The surface that this minibinder covers on its target, a thioredoxin-like fold domain-containing protein from Ignavibacteria, consists of exposed strand edges and the loops and helix ends around them.

Target: MTLTLFITDKCPACARVKKQVDDITKKSNDLNLQIENIKDYPQKNLLIVPALYIEDELYAYGDINEKRLLKRIKVKETETAIISKL

Starting binder: GEIFIEVEVKDDEGEPKNFSFVFDDGKEEEDEKYIMAALKKLDKIEKLLKERLKKLGISVERIDKLVLKIKIPKKYAEKFNDIVQEVAREVNNS

Modelled complex:
């Protein structure tokens, strides 16, 4: 399962969330973290950071609650396991 | 230059949630013409946001050359997001 976090430089909320998600993913063999900097995706549109995705699905913008995130990850893992058995 | 719209949303339990809207064109050079263009763009954004957010009782503060700060009640979060996206499209298309 891949978590993707979009961030930018000089963003305090990005730094906080990056640390939280990095700590969570390092404790799990089944989680992979991808860090993407929005400067690598130049566009003239408005972007919201930090933005956290679970697989290809947006989970949240801004500061996160670790307990809620872990519960959401567990639900997603259960859904994937059920689908693969069908 | 990056333009930041820093947003604080009051959660249902009164805990603030912070995030930023960012205009970033991928240019990292400290070229004066890019800084001046960003300043002009932020002036337009600030004016439009003040006009449209006044009806909601939401004030817009300029806290740095390229940074706006806005505090919003959670009940306006969706409408606020719509307004910011609309303003961004108008500024980018002008």
């Amino acid at each position: 399962m891949t978590l993707t976090l979009f961030i930018t430089d000089k963003c305090p909320a990005c730094a906080r969330v990056k640390k939280q998600v990095d700590d969570i993913t390092k404790k799990s063999n089944d989680l992979n973290l991808q860090i993407e900097n929005i400067k690598d995706y130049p566009q003239k549109n408005l972007l919201i950071v930090p933005a956290l995705y679970i697989e290809d699905e947006l989970y949240a913008y801004g500061d996160i609650n670790e307990k809620r995130l872990l519960k959401r990850i567990k639900v997603k893992e259960t859904e994937t396991a059920i689908i693969s058995k069908l | 230059g990056e333009i930041f719209i820093e947003v604080e949303v009051k959660d249902d339990e009164g805990e603030p949630k912070n995030f930023s809207f960012v205009f970033d064109d991928g240019k990292e050079e400290e070229d004066e013409k890019y800084i001046m263009a960003a300043l002009k763009k932020l002036d337009k954004i600030e004016k439009l946001l003040k006009e449209r957010l006044k009806k909601l009782g939401i004030s817009v503060e300029r806290i740095d050359k390229l940074v706006l700060k806005i505090k919003i009640p959670k009940k306006y979060a969706e409408k606020f997001n719509d307004i910011v996206q609309e303003v961004a499209r108008e500024v980018n298309n002008s």

The binder's second strand pairs with the backbone of target L47, V49 and D63, while its side chains rest on target L46 and I48. All structures here are computed, and effects on binding are inferred from those models rather than measured. Each variant is compared with the reference, the best design so far. Substitutions and unlabelled residues belong to the binder.

## Variant 1

What do F4L, S20P, V22I and D24S do to the starting design?

Prediction: They are predicted to impair binding, and no reliable complex emerges. S20 and V22 pair with the backbone of target V49 and L47. Proline lacks an amide hydrogen and may disrupt this pairing, though its effect is not isolated.

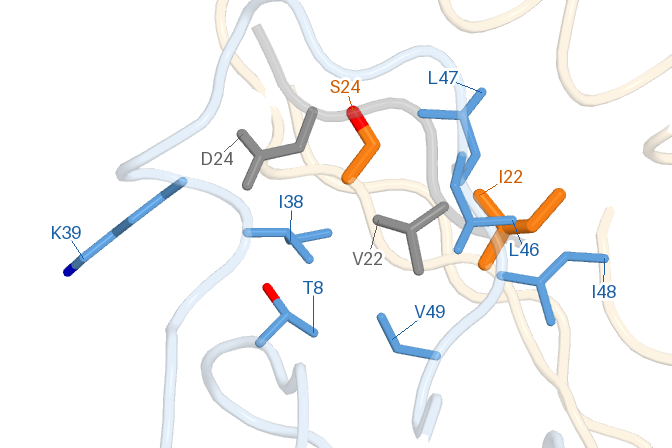
V22I and D24S near target I38, K39 and L47, with old side chains gray, new ones orange and target residues blue. Throughout, dashed lines are the polar contacts of just the one model drawn; the discussion ignores those that don't recur across predictions.

## Variant 2

How does a design with F4V, F21E and D25N fare?

Prediction: It is predicted to bind more weakly, with its placement uncertain. F21 lies on target L46 and I48, hydrocarbon side chains that would poorly accommodate glutamate's charge. Shrinking F4, which touches target T8, may also matter.

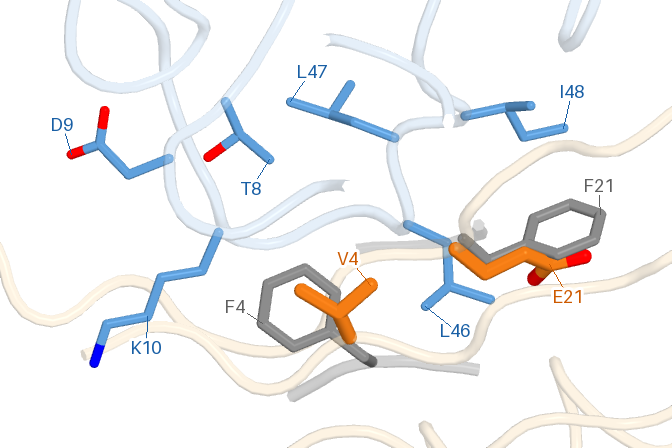
F21E and F4V beside target T8, L46 and I48.

## Variant 3

What follows from S20W and V84M?

Prediction: The pair is predicted to be neutral. W20 keeps the backbone bond to target V49 and adds packing on target T8, K10, C11 and P12, but E2 and F4 lose contact with target T8, perhaps cancelling the gain. M84 touches target L46 as valine does. Neither substitution is kept.

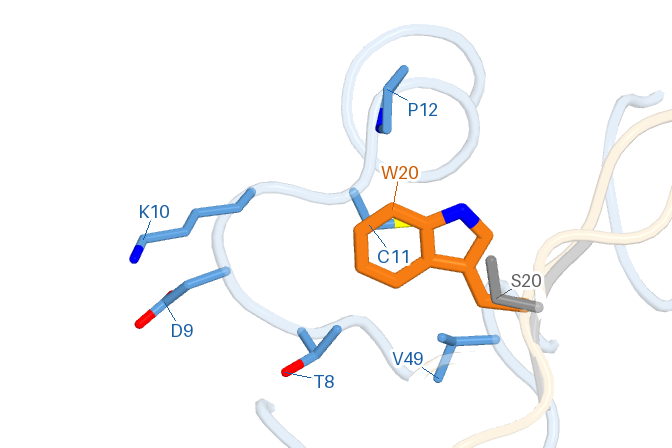
S20W with target T8, K10, C11, P12 and V49.

## Variant 4

What is the effect of E2G, I72V and K74W?

Prediction: They are computed to be strongly favorable, and this becomes the reference. None of the new residues steadily touches the target. The hydrogen bond to target T8 passes from E2 to D25, which also meets target K39. P16 gains contact with target D63, while N92 loses its bond to target K44. The benefit may come indirectly, from a reseated binder.

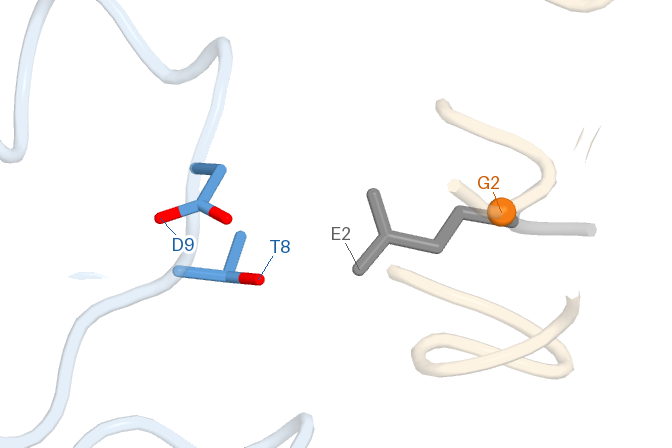
E2G near target T8 and D9.

## Variant 5

How do E13D and F19L affect the complex?

Prediction: They are predicted to be highly damaging. D13 retains the salt bridge to target R68, and L19 keeps target I48 while adding target Y61. Elsewhere, K17 replaces P16 against target D63, and E29 loses a salt bridge to target K10. These shifts do not clearly explain so large a drop.

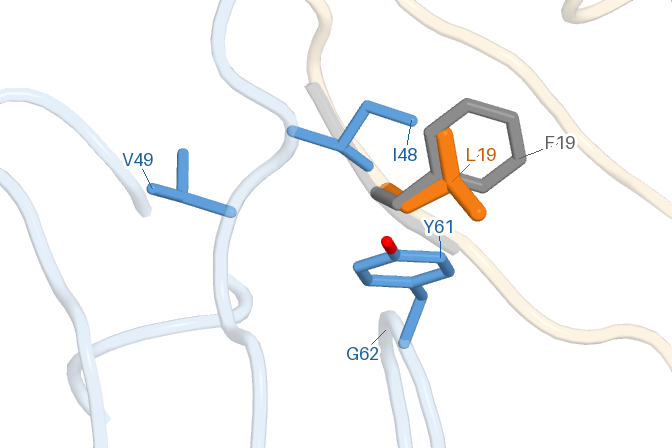
F19L beside target I48 and Y61.

## Variant 6

What happens with F4L, D11E, E15D and F23W?

Prediction: Much weaker binding is predicted, without a dependable model. F23 rests on target L46, where tryptophan may be too bulky. The acidic swaps preserve charge but alter reach, which could disturb the bonds from D11 to target R68 and from E15 to target N65.

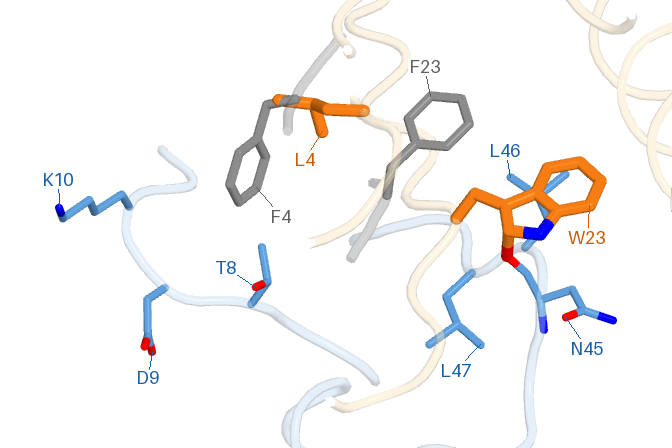
F23W and F4L with target L46 and T8.

## Variant 7

What comes of combining F4A, E6Q, F23V and N81L?

Prediction: The set is computed to be very unfavorable, and the binder's position is unresolved. E6 and N81 only graze the target in the reference, so a likelier cause is removing the rings that cover target T8 and L46.

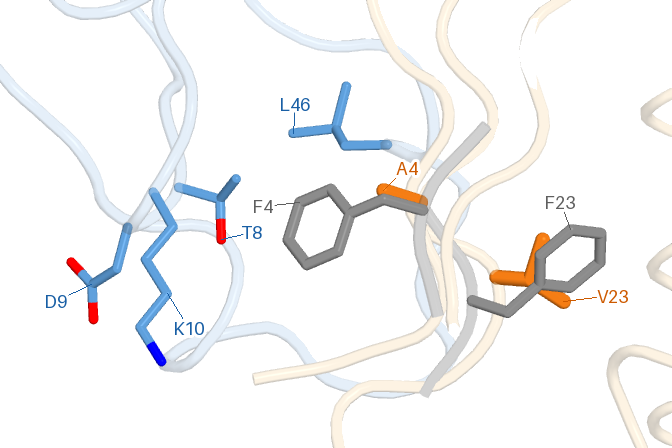
F4A and F23V near target T8 and L46.

## Variant 8

How does the binder respond to S20V, L39M and V84A?

Prediction: They are predicted to impair binding severely, which the contacts do not explain. V20 keeps the backbone bond to target V49, position 39 has no steady target contact, and position 84 skims target L46 before and after. Altered packing within the binder is one possibility.

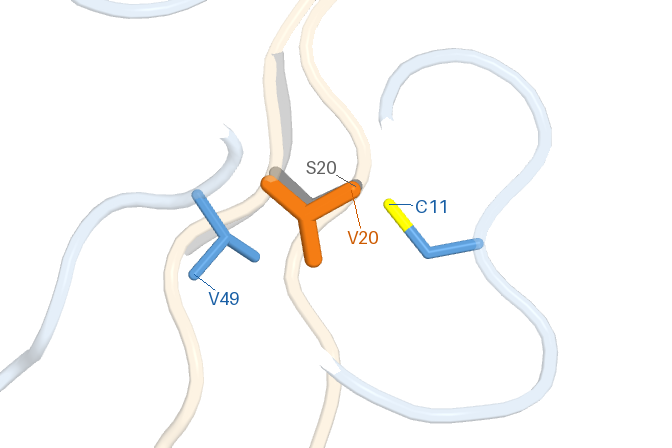
S20V beside target C11 and V49.

## Variant 9

What do N18V, S20L, F21M and V22F do to the pairing strand?

Prediction: They are predicted to be strongly deleterious, leaving no trustworthy pose. Valine cannot make N18's side-chain hydrogen bond to target D63, methionine removes the ring over target L46 and I48, and F22 may crowd target I38. Any of these could contribute.

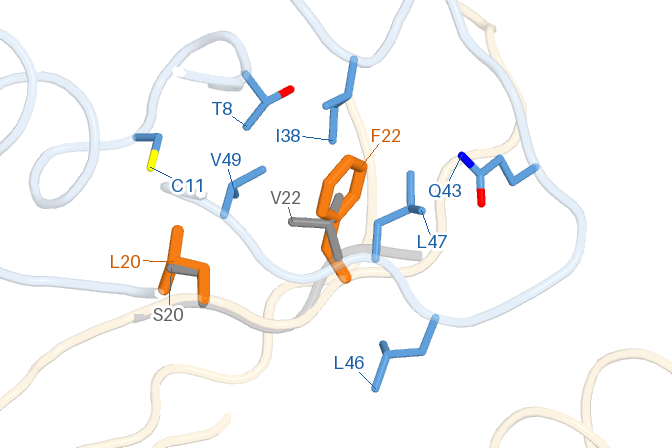
V22F and S20L among target C11, I38, L47 and V49.

## Variant 10

What results from K17E, F23Y and D25N?

Prediction: This variant is predicted to bind far more weakly and cannot be placed reliably. K17 bonds to the backbone of target Y61, and glutamate would bring negative charge near target D63. Tyrosine adds a hydroxyl to the ring on target L46, while N25 removes a charge beside target K39.

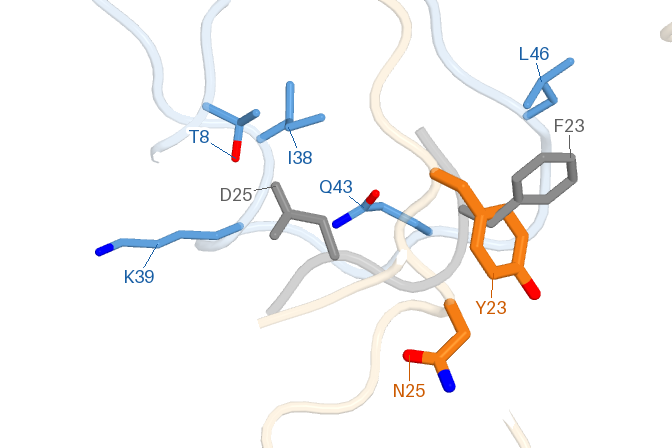
F23Y and D25N laid onto the earlier design's pose, near target T8, K39 and L46.

## Variant 11

How do P16I, S20V, W74K and A77E compare with the reference?

Prediction: Together they are predicted to improve binding, and all are carried forward. E77 hydrogen-bonds to target Y61, which alanine's side chain cannot do. F19 now packs there too, and K17 trades its bond to that residue's backbone for packing on target G62 and D63. This seems to outweigh lost salt bridges to target R68 and I16's fainter contact with target D63. V20 still pairs with target V49, and its presence in variant 8 too shows that context matters.

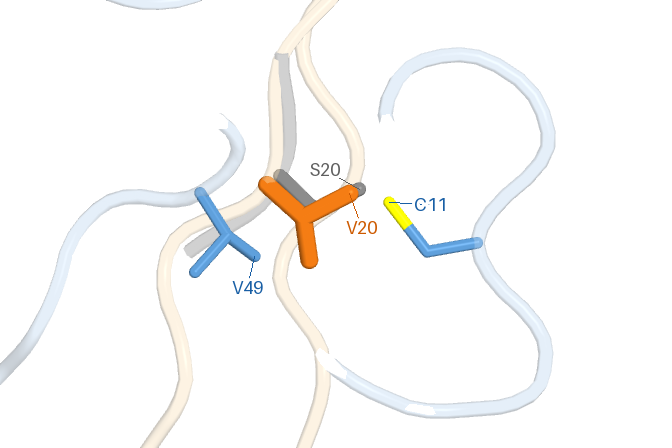
S20V next to target C11 and V49.

## Variant 12

What is expected of F19E and E77A?

Prediction: They are computed to be highly unfavorable, with no convincing complex. F19 covers target I48 and Y61, and E77 bonds to the latter. Putting a charge on this hydrophobic patch while removing the hydrogen bond plausibly undermines both contacts.

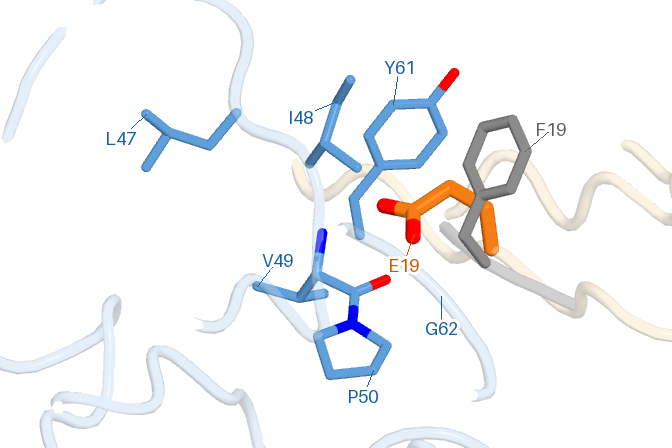
F19E laid onto the earlier design's pose, beside target I48 and Y61.

## Variant 13

What about V9E, I16P, F23N and N93Q?

Prediction: The combination is predicted to be very damaging, and its pose is uncertain. Small, polar asparagine is a poor replacement for F23 against target L46. V9 has no steady target contact, but a charge there might unsettle the binder's fold.

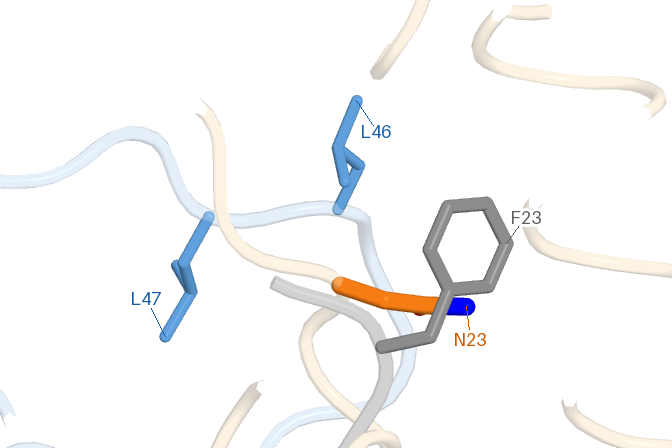
F23N near target L46 and L47.

## Variant 14

Where do V20G, F21A, G26A and N92V lead?

Prediction: Binding is predicted to be greatly impaired. A21 touches target I48 but no longer reaches target L46, and V92 loses the hydrogen bond to the backbone of target K44. G20 still pairs with target V49, although glycine may loosen the strand.

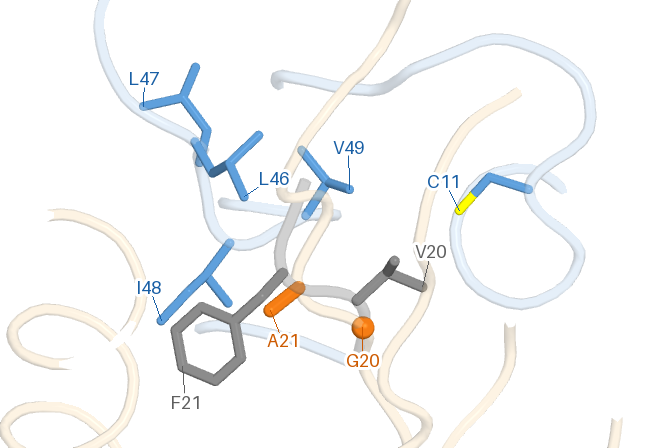
V20G and F21A with target L46, I48 and V49.

## Variant 15

What difference do I16L and F21Y make?

Prediction: They are predicted to be deleterious. The contacts offer little explanation: L16 still grazes target D63, Y21 still covers target L46 and I48, and D25 even gains a backbone partner in target K39. Burying tyrosine's hydroxyl may carry a cost.

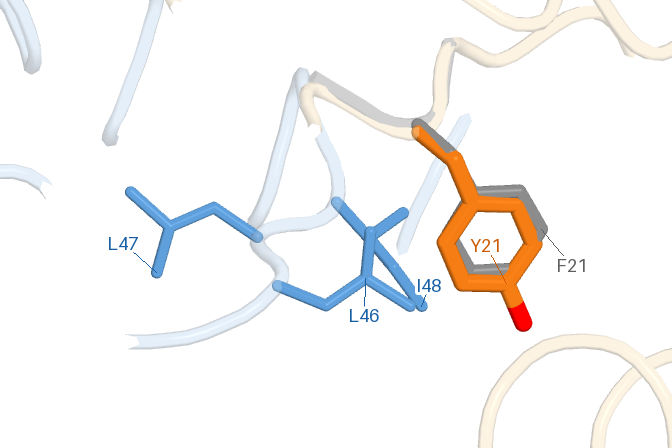
F21Y against target L46 and I48.

## Variant 16

How do V20I and D25V change the interface?

Prediction: They are predicted to be beneficial, and both are kept. I20 reaches target C11 while preserving the pairing with target V49. Whereas D25 only brushes target Q43, V25 bonds to it backbone to backbone and packs on target I38, K39 and P42. Added nonpolar contact at both sites probably helps.

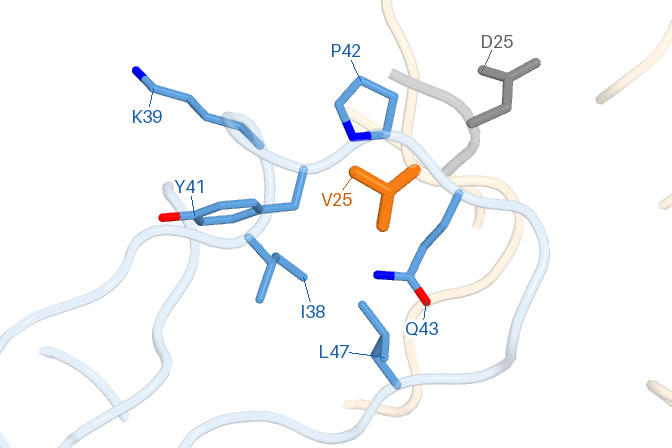
D25V among target I38, K39, P42 and Q43.

## What the target asks of a binder

Variant 16 is the best design overall, with a confidently modelled interface and much tighter predicted binding than the start. It carries E2G, P16I, S20I, D25V, I72V and A77E.

Final binder: GGIFIEVEVKDDEGEIKNFIFVFDVGKEEEDEKYIMAALKKLDKIEKLLKERLKKLGISVERIDKLVLKIKVPKKYEEKFNDIVQEVAREVNNS

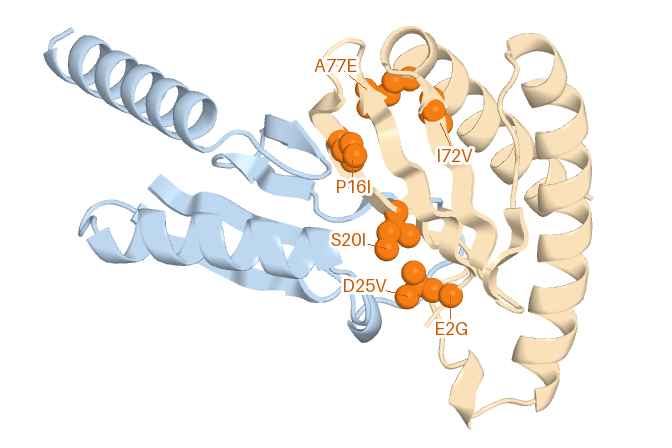
The final complex, with the target pale blue, the binder pale orange and side chains that differ from the start as orange spheres.

The predictions favor a strand whose backbone pairs with target D63, V49 and L47 through binder positions 18, 20 and 22. They favor phenylalanine at 19, 21 and 23 to cover target Y61, I48 and L46, and at 4 against target T8. Branched hydrophobic residues suit position 20, beside target C11, and positions 22 and 25, beside target I38. At the rim, E77 and N81 supply hydrogen bonds to target Y61, and N92 to the backbone of target K44.

The models argue against proline or glycine at 20, and against charged, polar or smaller replacements for the phenylalanines. Even variants with tyrosine or tryptophan at those aromatic positions fare worse. Because every variant combines substitutions, these preferences are inferred from patterns rather than isolated effects.